Engineer: The target is a RING-type E3 ubiquitin transferase from Pentapetalae, possibly just one domain of it. The site is mostly loop, with exposed backbone and greasy side chains lying among acidic and basic residues. How does a nanobody cover the greasy parts while satisfying the polar groups?

The target sequence is MNNPGTLATKQVGEKGLSVSELEKLPKVTGKELLLGTDCAVCLEEVGAEQPARMVPGCNHGFHLECADTWLSEHPICPVCRAKLEPMLFDPSDVNP

The starting nanobody is EVQLVESGGGLVQPGGSLRLSCAASDYTFEYYNMGWYRQAPGKGREFVAAISFADYTKYADSVKGRFTISRDNSKNTVYLQMNSLRAEDTAVYYCAALDNYTLRPAYWGQGTQVTVSS

A model of the two together, with the target as the first chain:
């Protein structure tokens, strides 16, 4: 049984965000999530006061730990599957 | 478009076990959140269990500790292991692929009958 986050046959060649890159992404709370409070990573609601991550550009939101765990292995939004390369330049510029 | 085919249903005695399988036709299966729902006669369709693309799981209270959802992305398949079955578990069981934004079913299988009877 292969347990490392993704199927073992598909992990080669993908690189996630570093800790320093993750720290540049917007950190909010659940009450600040714009599109909804359900976390697609863990299937549970993000409570109003729980730490959350909102992906710049698409504004999809997740629990902080859920987003950071996923993005550390897969540099793509869990909802829309967009690669986050553009978001690493300046996450603050993606606000409407 | 995702096509889903359930199998593994049948007649089983109370206390018995069944394992349901759901095969998906979509090569992007590994990115879908997946779920099992059931519909007993005369009732609405109700949530049973879900598994995220990151292998997190969620269960209805009525099945916690008895049912286990799992997935095998190399086979594009999600499973529901059902143990300690009760008459109240009798239903048509449906596999669903969830919309990752709304977390609601977007695609359904045709269902497989599970009957728990002595």
């Amino acid at each position: 049984m292969n347990n490392p986050g993704t199927l073992a046959t598909k992990q080669v060649g993908e690189k996630g965000l570093s800790v320093s890159e993750l720290e540049k992404l917007p950190k909010v709370t659940g009450k600040e999530l714009l599109l909804g409070t359900d976390c697609a990573v863990c299937l549970e609601e993000v409570g109003a006061e729980q730490p959350a991550r909102m992906v710049p550009g698409c504004n999809h939101g997740f629990h902080l730990e859920c987003a950071d765990t996923w993005l550390s292995e897969h540099p793509i939004c869990p909802v829309c599957r967009a690669k986050l390369e553009p978001m690493l330049f300046d996450p603050s510029d993606v606000n409407p | 478009e995702v096509q889903l085919v359930e199998s593994g249903g049948g007649l089983v005695q109370p206390g018995g076990s069944l394992r349901l399988s759901c095969a998906a036709s979509d090569y992007t299966f590994e990115y879908y959140n997946m779920g099992w729902y059931r519909q007993a006669p005369g009732k609405g369709r109700e949530f049973v269990a879900a598994i995220s693309f990151a292998d997190y799981t969620k269960y209805a209270d009525s099945v916690k500790g008895r049912f286990t959802i799992s997935r095998d992305n190399s086979k594009n398949t999600v499973y529901l292991q059902m143990n300690s079955l009760r008459a109240e578990d009798t239903a048509v069981y449906y596999c669903a692929a969830l919309d990752n934004y709304t977390l609601r079913p977007a695609y359904w299988g045709q269902g497989t009958q599970v009957t728990v009877s002595s």

Analyst: Every structure here is computed, and each verdict on binding is a prediction from a modeled interface, not a measurement. Numbering runs sequentially along each chain, without an antibody scheme. At the start, the nanobody's CDR1 meets target I76 and R81, CDR2 lies along target A40 to E44, and CDR3 reaches target L35, D38 and V79.

Engineer: What happens with Y31Q in CDR1, plus F53I and K58Y in CDR2?

Analyst: That mutant is predicted to bind far more weakly. In the starting design, binder Y31 rests on target I76 and R81, F53 covers target A40, V41, W70 and P78, and K58 lies against target E44. The mutant has no reliable docking arrangement, so I cannot say which substitution is responsible.

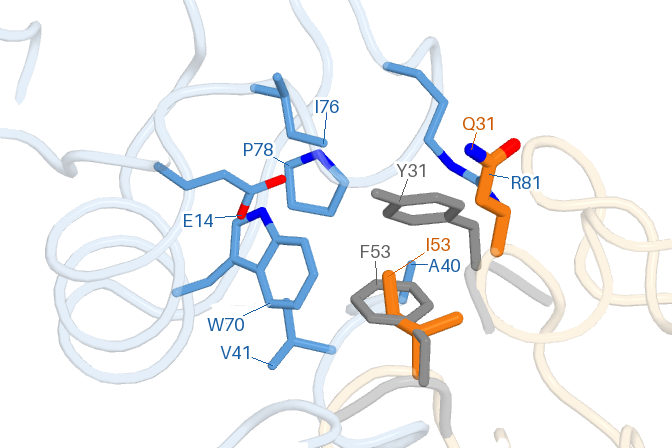
F53I and Y31Q overlaid on the starting pose near target W70, I76, P78 and R81, with old side chains gray, new ones orange and target residues blue. Dashes in these pictures mark polar contacts in a single prediction; only those that persist from model to model count as bonds in the text.

Engineer: How about S52Y and A54Q in CDR2, with T102R in CDR3?

Analyst: A large predicted loss. Binder S52 hydrogen-bonds to the backbone of target V41 and sits against L43, while A54 only grazes target V41 and W70, and T102 target D38. All three side chains grow, so crowding is plausible, but the model settles on no pose that could show it.

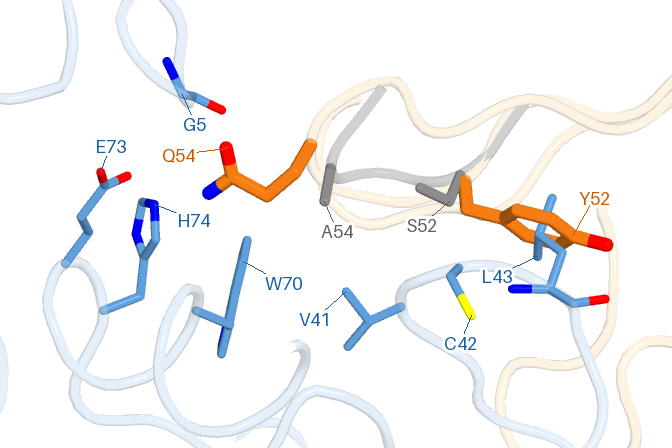
S52Y and A54Q overlaid on the starting pose near target V41, L43 and W70.

Engineer: And E30F and Y31H in CDR1, together with S52A?

Analyst: This mutant ranks far lower. Binder E30 has no lasting target contact, but Y31H alters the ring lying on target I76 and R81, and alanine at 52 lacks the hydroxyl to bond with target V41. Either might matter, and the pose is too uncertain to separate them.

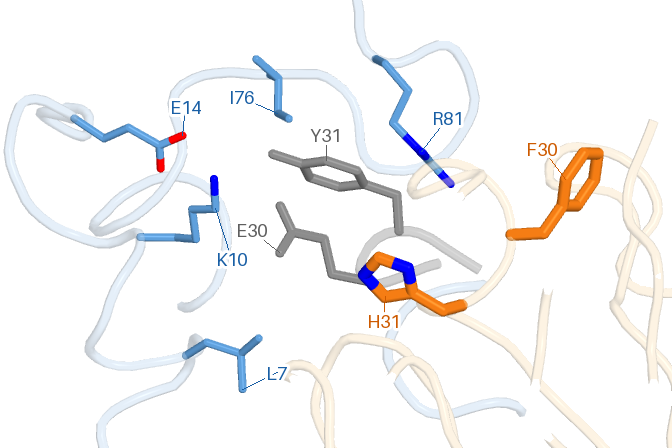
Y31H and E30F overlaid on the starting pose near target K10, E14, I76 and R81.

Engineer: What does Y31H do when paired with T102Y?

Analyst: The pair is predicted to diminish binding. Binder H31 keeps the packing and backbone hydrogen bond with target R81 but loses I76, and Y102 gives up threonine's faint touch on target D38. The smaller, more polar histidine may cover I76 poorly, though the tyrosine could share the blame.

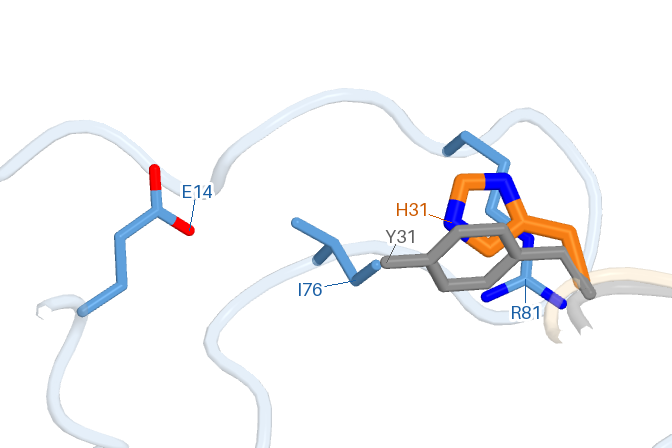
Y31H near target E14, I76 and R81.

Engineer: What about I51V and Y56K in CDR2, with Y101L in CDR3?

Analyst: A predicted gain, making this the best design so far. Binder V51 brushes target L43 as isoleucine does, and K56 keeps target C42 but loses V41. Y101 hydrogen-bonds to the backbone of target L35 and packs against L35, H60 and V79, whereas L101 only skims those residues and D38. These thinner contacts do not explain the gain. All three substitutions carry forward.

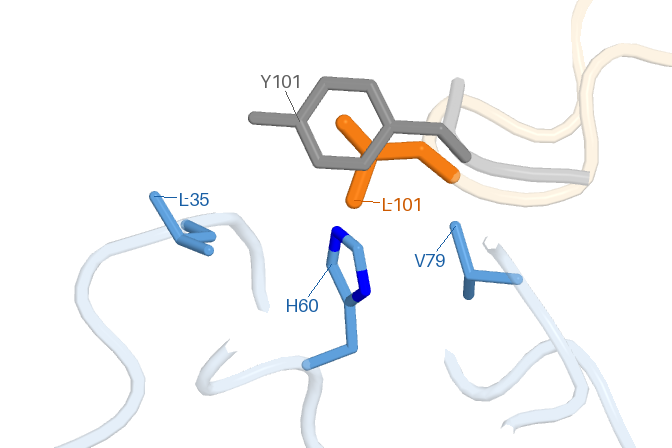
Y101L near target L35, H60 and V79.

Engineer: From there, what if T28D goes into CDR1 and K56Y restores the tyrosine?

Analyst: The mutant is predicted to bind more tightly, and both substitutions stay in the best design so far. Binder T28 hydrogen-bonds to target R81, while D28 packs against it and forms a salt bridge, pairing opposite charges. Y56 regains target V41 alongside C42, and binder N100 picks up target A40. Either the charge pair or the restored ring could be responsible.

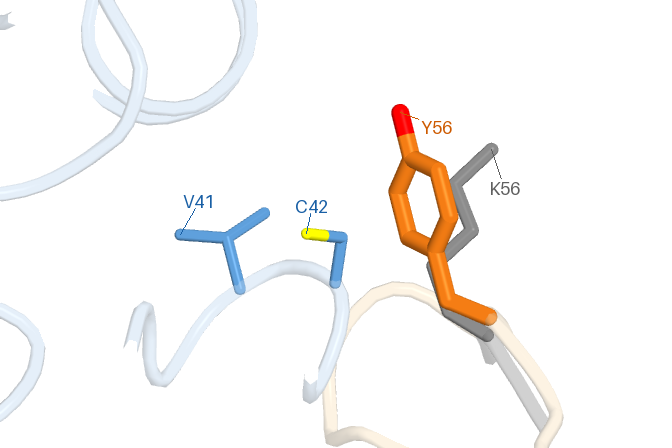
K56Y beside target V41 and C42.

Engineer: What does Y56F do alone?

Analyst: It ranks about level, so tyrosine stays. Binder F56 lies on target V41 and C42 just as Y56 does. That suggests the ring supplies the packing and the hydroxyl adds little.

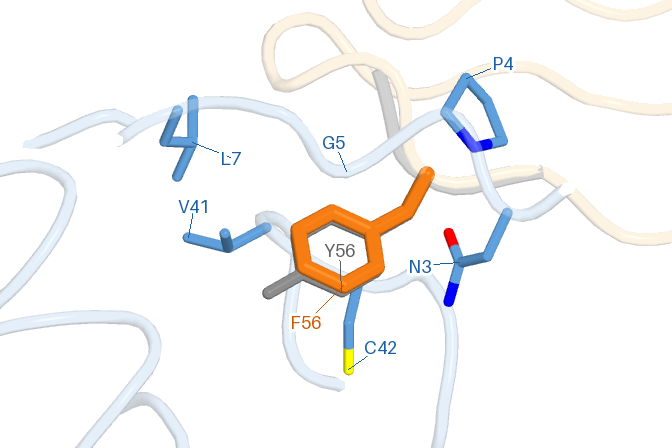
Y56F near target V41 and C42, with the earlier binder overlaid on the new pose.

Engineer: How does Y31G fare with S52V?

Analyst: They are predicted to destabilize the complex severely, leaving no dependable pose. Binder Y31 now rests on target W70, I76 and R81, and glycine has no side chain to offer them. Valine at 52 puts a branched, greasy group where serine bonds to the backbone of target V41. Both are plausible causes.

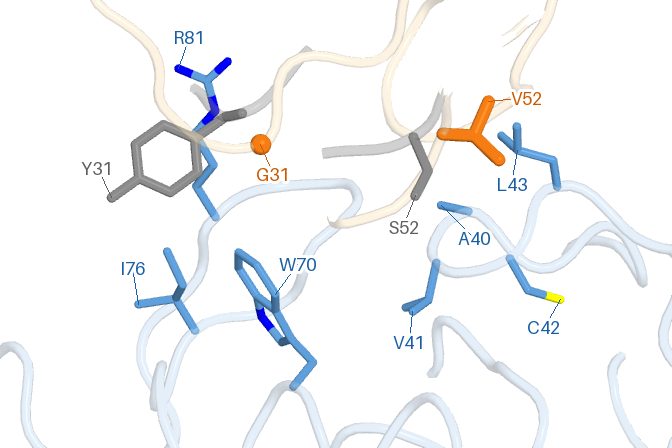
Y31G and S52V overlaid on the earlier pose near target V41, L43, W70, I76 and R81.

Engineer: Take D28E, Y56L and L103R, one in each CDR.

Analyst: That combination ranks much lower. Glutamate lengthens the acid paired with target R81, and leucine replaces the ring on target V41 and C42. Binder L103 in CDR3 packs against target D38, A40 and L43, so arginine would bring charge near an acid but also onto two nonpolar residues. With no trustworthy pose, the cause stays open.

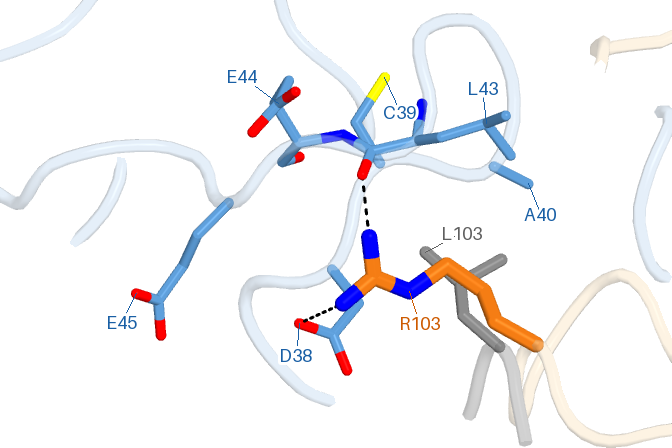
L103R near target D38, A40, L43 and E44.

Engineer: What about S52Y by itself?

Analyst: It is predicted to diminish binding sharply, and this time the substitution is isolated. The model finds no convincing placement for the mutant. Binder S52 sits close against target V41 and L43, so I infer that tyrosine is too bulky, with its hydroxyl too far out to replace serine's hydrogen bond.

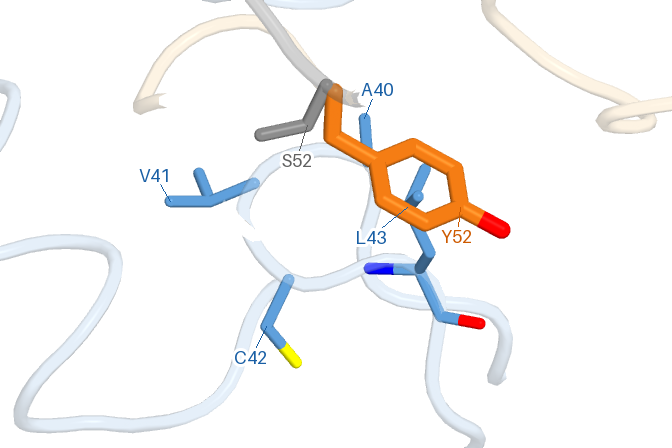
S52Y overlaid on the earlier pose near target A40, V41, C42 and L43.

Engineer: And S52F?

Analyst: Another large predicted loss, again without a settled pose. Phenylalanine has similar bulk and cannot donate a hydrogen bond to the backbone of target V41. Binder position 52 seems to need a side chain both small and polar, which also fits the mutants containing alanine or valine there.

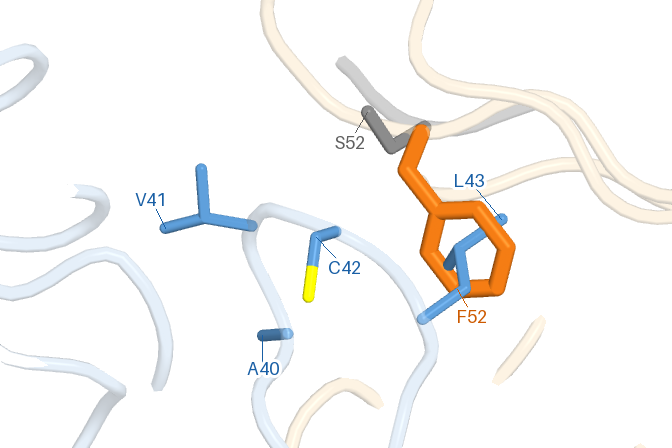
S52F overlaid on the earlier pose near target A40, V41, C42 and L43.

Engineer: What does N33Y do in CDR1?

Analyst: That mutant is predicted to bind much more weakly. Binder N33 hydrogen-bonds to the backbone of target A40 and rests against L43, right beside the stretch that S52 holds. No reliable pose emerges with tyrosine, probably because the ring crowds this loop and cannot reproduce the short amide's bond.

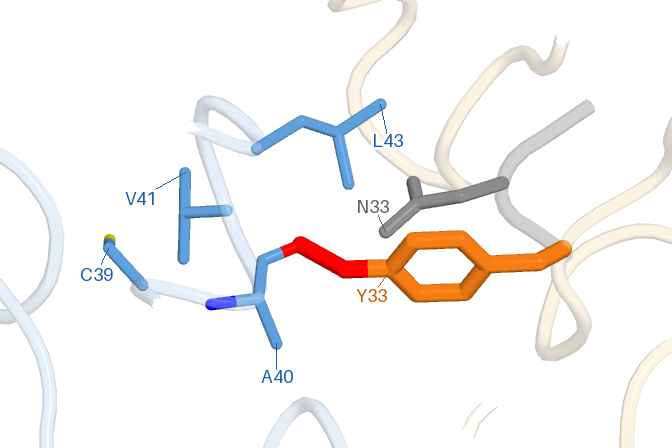
N33Y near target C39, A40, V41 and L43.

Engineer: How about D28F and Y32F in CDR1, with L103V?

Analyst: The mutant ranks lower. Binder F28 loses the salt bridge to target R81 and finds no other steady partner, while position 32 grazes R81 with either ring. The shorter V103 only brushes target D38, C39, A40 and L43, where leucine packs against all but C39. Lost charge pairing and shorter reach may both contribute.

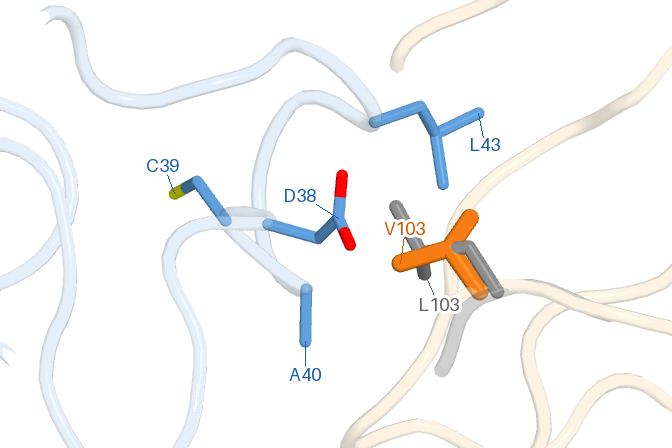
L103V near target D38, C39, A40 and L43.

Engineer: What comes of D28P with L101I?

Analyst: A large predicted loss. Proline at binder position 28 has no sustained target contact, so the salt bridge to R81 goes. L101 packs against target V79 in the best design so far, but I101 merely skims L35, H60 and V79. Binder Y31 also loses target W70 and I76, and N100 loses target A40. The rigid proline may distort CDR1, although its effect cannot be separated from the isoleucine's.

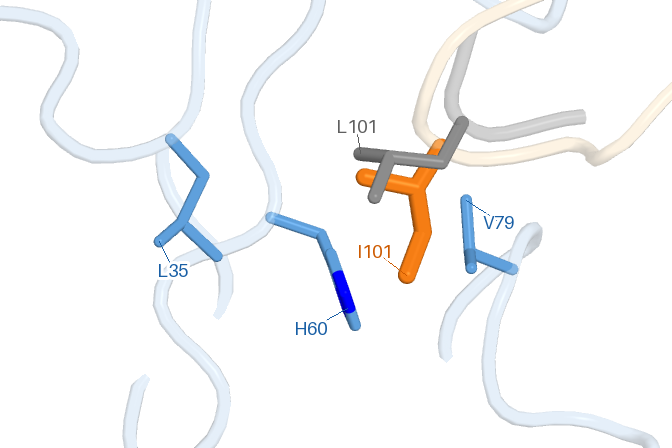
L101I near target L35, H60 and V79.

Engineer: What does F53I do on its own?

Analyst: It is predicted to boost binding and joins the best design so far. Binder I53 keeps target W70 and P78 while giving up phenylalanine's contacts with A40 and V41. A compact aliphatic side chain may fit this spot more comfortably, though the contacts alone do not show why. The earlier mutant containing F53I probably suffers from Y31Q, K58Y or its different background.

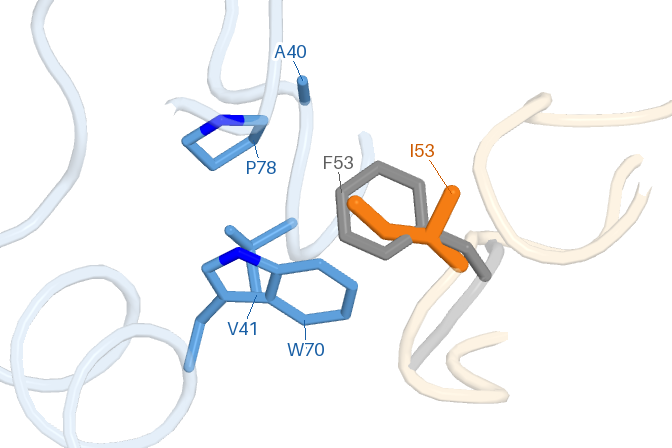
F53I near target A40, V41, W70 and P78.

Engineer: And I53Y with N100L in CDR3?

Analyst: They are predicted to destabilize the complex greatly. Binder N100 hydrogen-bonds to the backbone of target P78 and lies against V79, and leucine's side chain cannot make that bond. Tyrosine also puts a larger, more polar group by target W70 and P78. The pose is unresolved, so neither can be singled out.

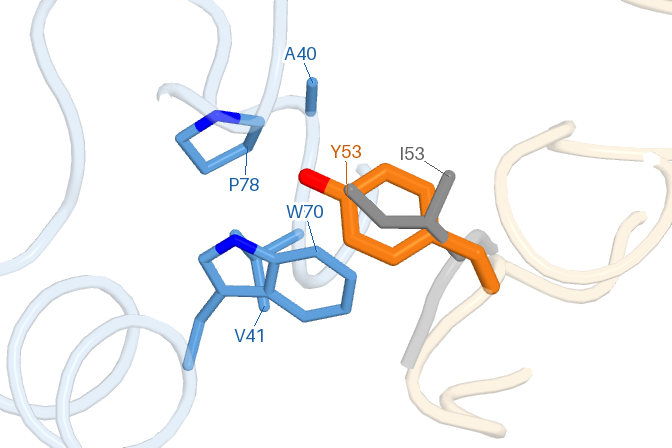
I53Y overlaid on the earlier pose near target A40, V41, W70 and P78.

Engineer: What about I53F, Y56A and T102N?

Analyst: This mutant is predicted to bind more weakly. Binder F53 regains target A40 and V41, A56 keeps target C42 but loses V41, and N102 touches target D38 as lightly as threonine does. The result agrees with the isolated preference for isoleucine at 53, and removing the ring at 56 may add to the loss.

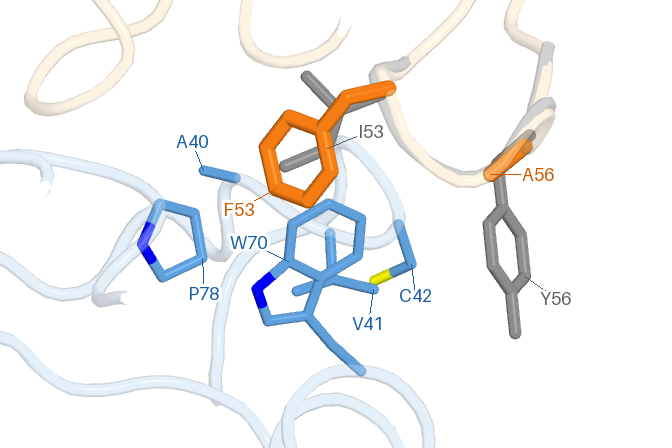
I53F and Y56A near target A40, V41, C42, W70 and P78.

Engineer: Which design is best overall?

Analyst: The one carrying T28D, I51V, F53I and Y101L. It ranks far higher than the start, and its predicted interface is confident.

Its sequence is EVQLVESGGGLVQPGGSLRLSCAASDYDFEYYNMGWYRQAPGKGREFVAAVSIADYTKYADSVKGRFTISRDNSKNTVYLQMNSLRAEDTAVYYCAALDNLTLRPAYWGQGTQVTVSS

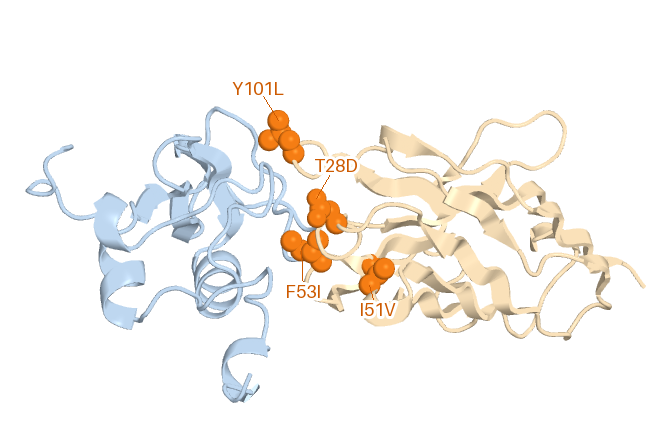
The final complex, with the target pale blue, the binder pale orange and side chains that differ from the start as orange spheres.

Engineer: So what does this target want from a binder?

Analyst: The predictions favor short polar side chains against its exposed backbone: binder N33 at target A40, S52 at V41 and N100 at P78. The evidence is strongest at 33 and 52, where an aromatic substitution alone brings a large predicted loss.

Around those bonds, they favor nonpolar packing of the appropriate size. That means isoleucine over phenylalanine at binder 53 against target W70 and P78, and either tyrosine or phenylalanine at 56 over target V41 and C42. Support from combined substitutions, which is less certain, points to Y31 across target W70, I76 and R81, L101 on target V79, L103 on target D38 and L43, and D28 paired with target R81.

They argue against bulk at 33 and 52 and, more tentatively, against shrinking 31 or 103 or removing the acid at 28. Broader contact is not reliably better here, so the predictions favor a close fit that preserves the hydrogen bonds to target A40, V41 and P78.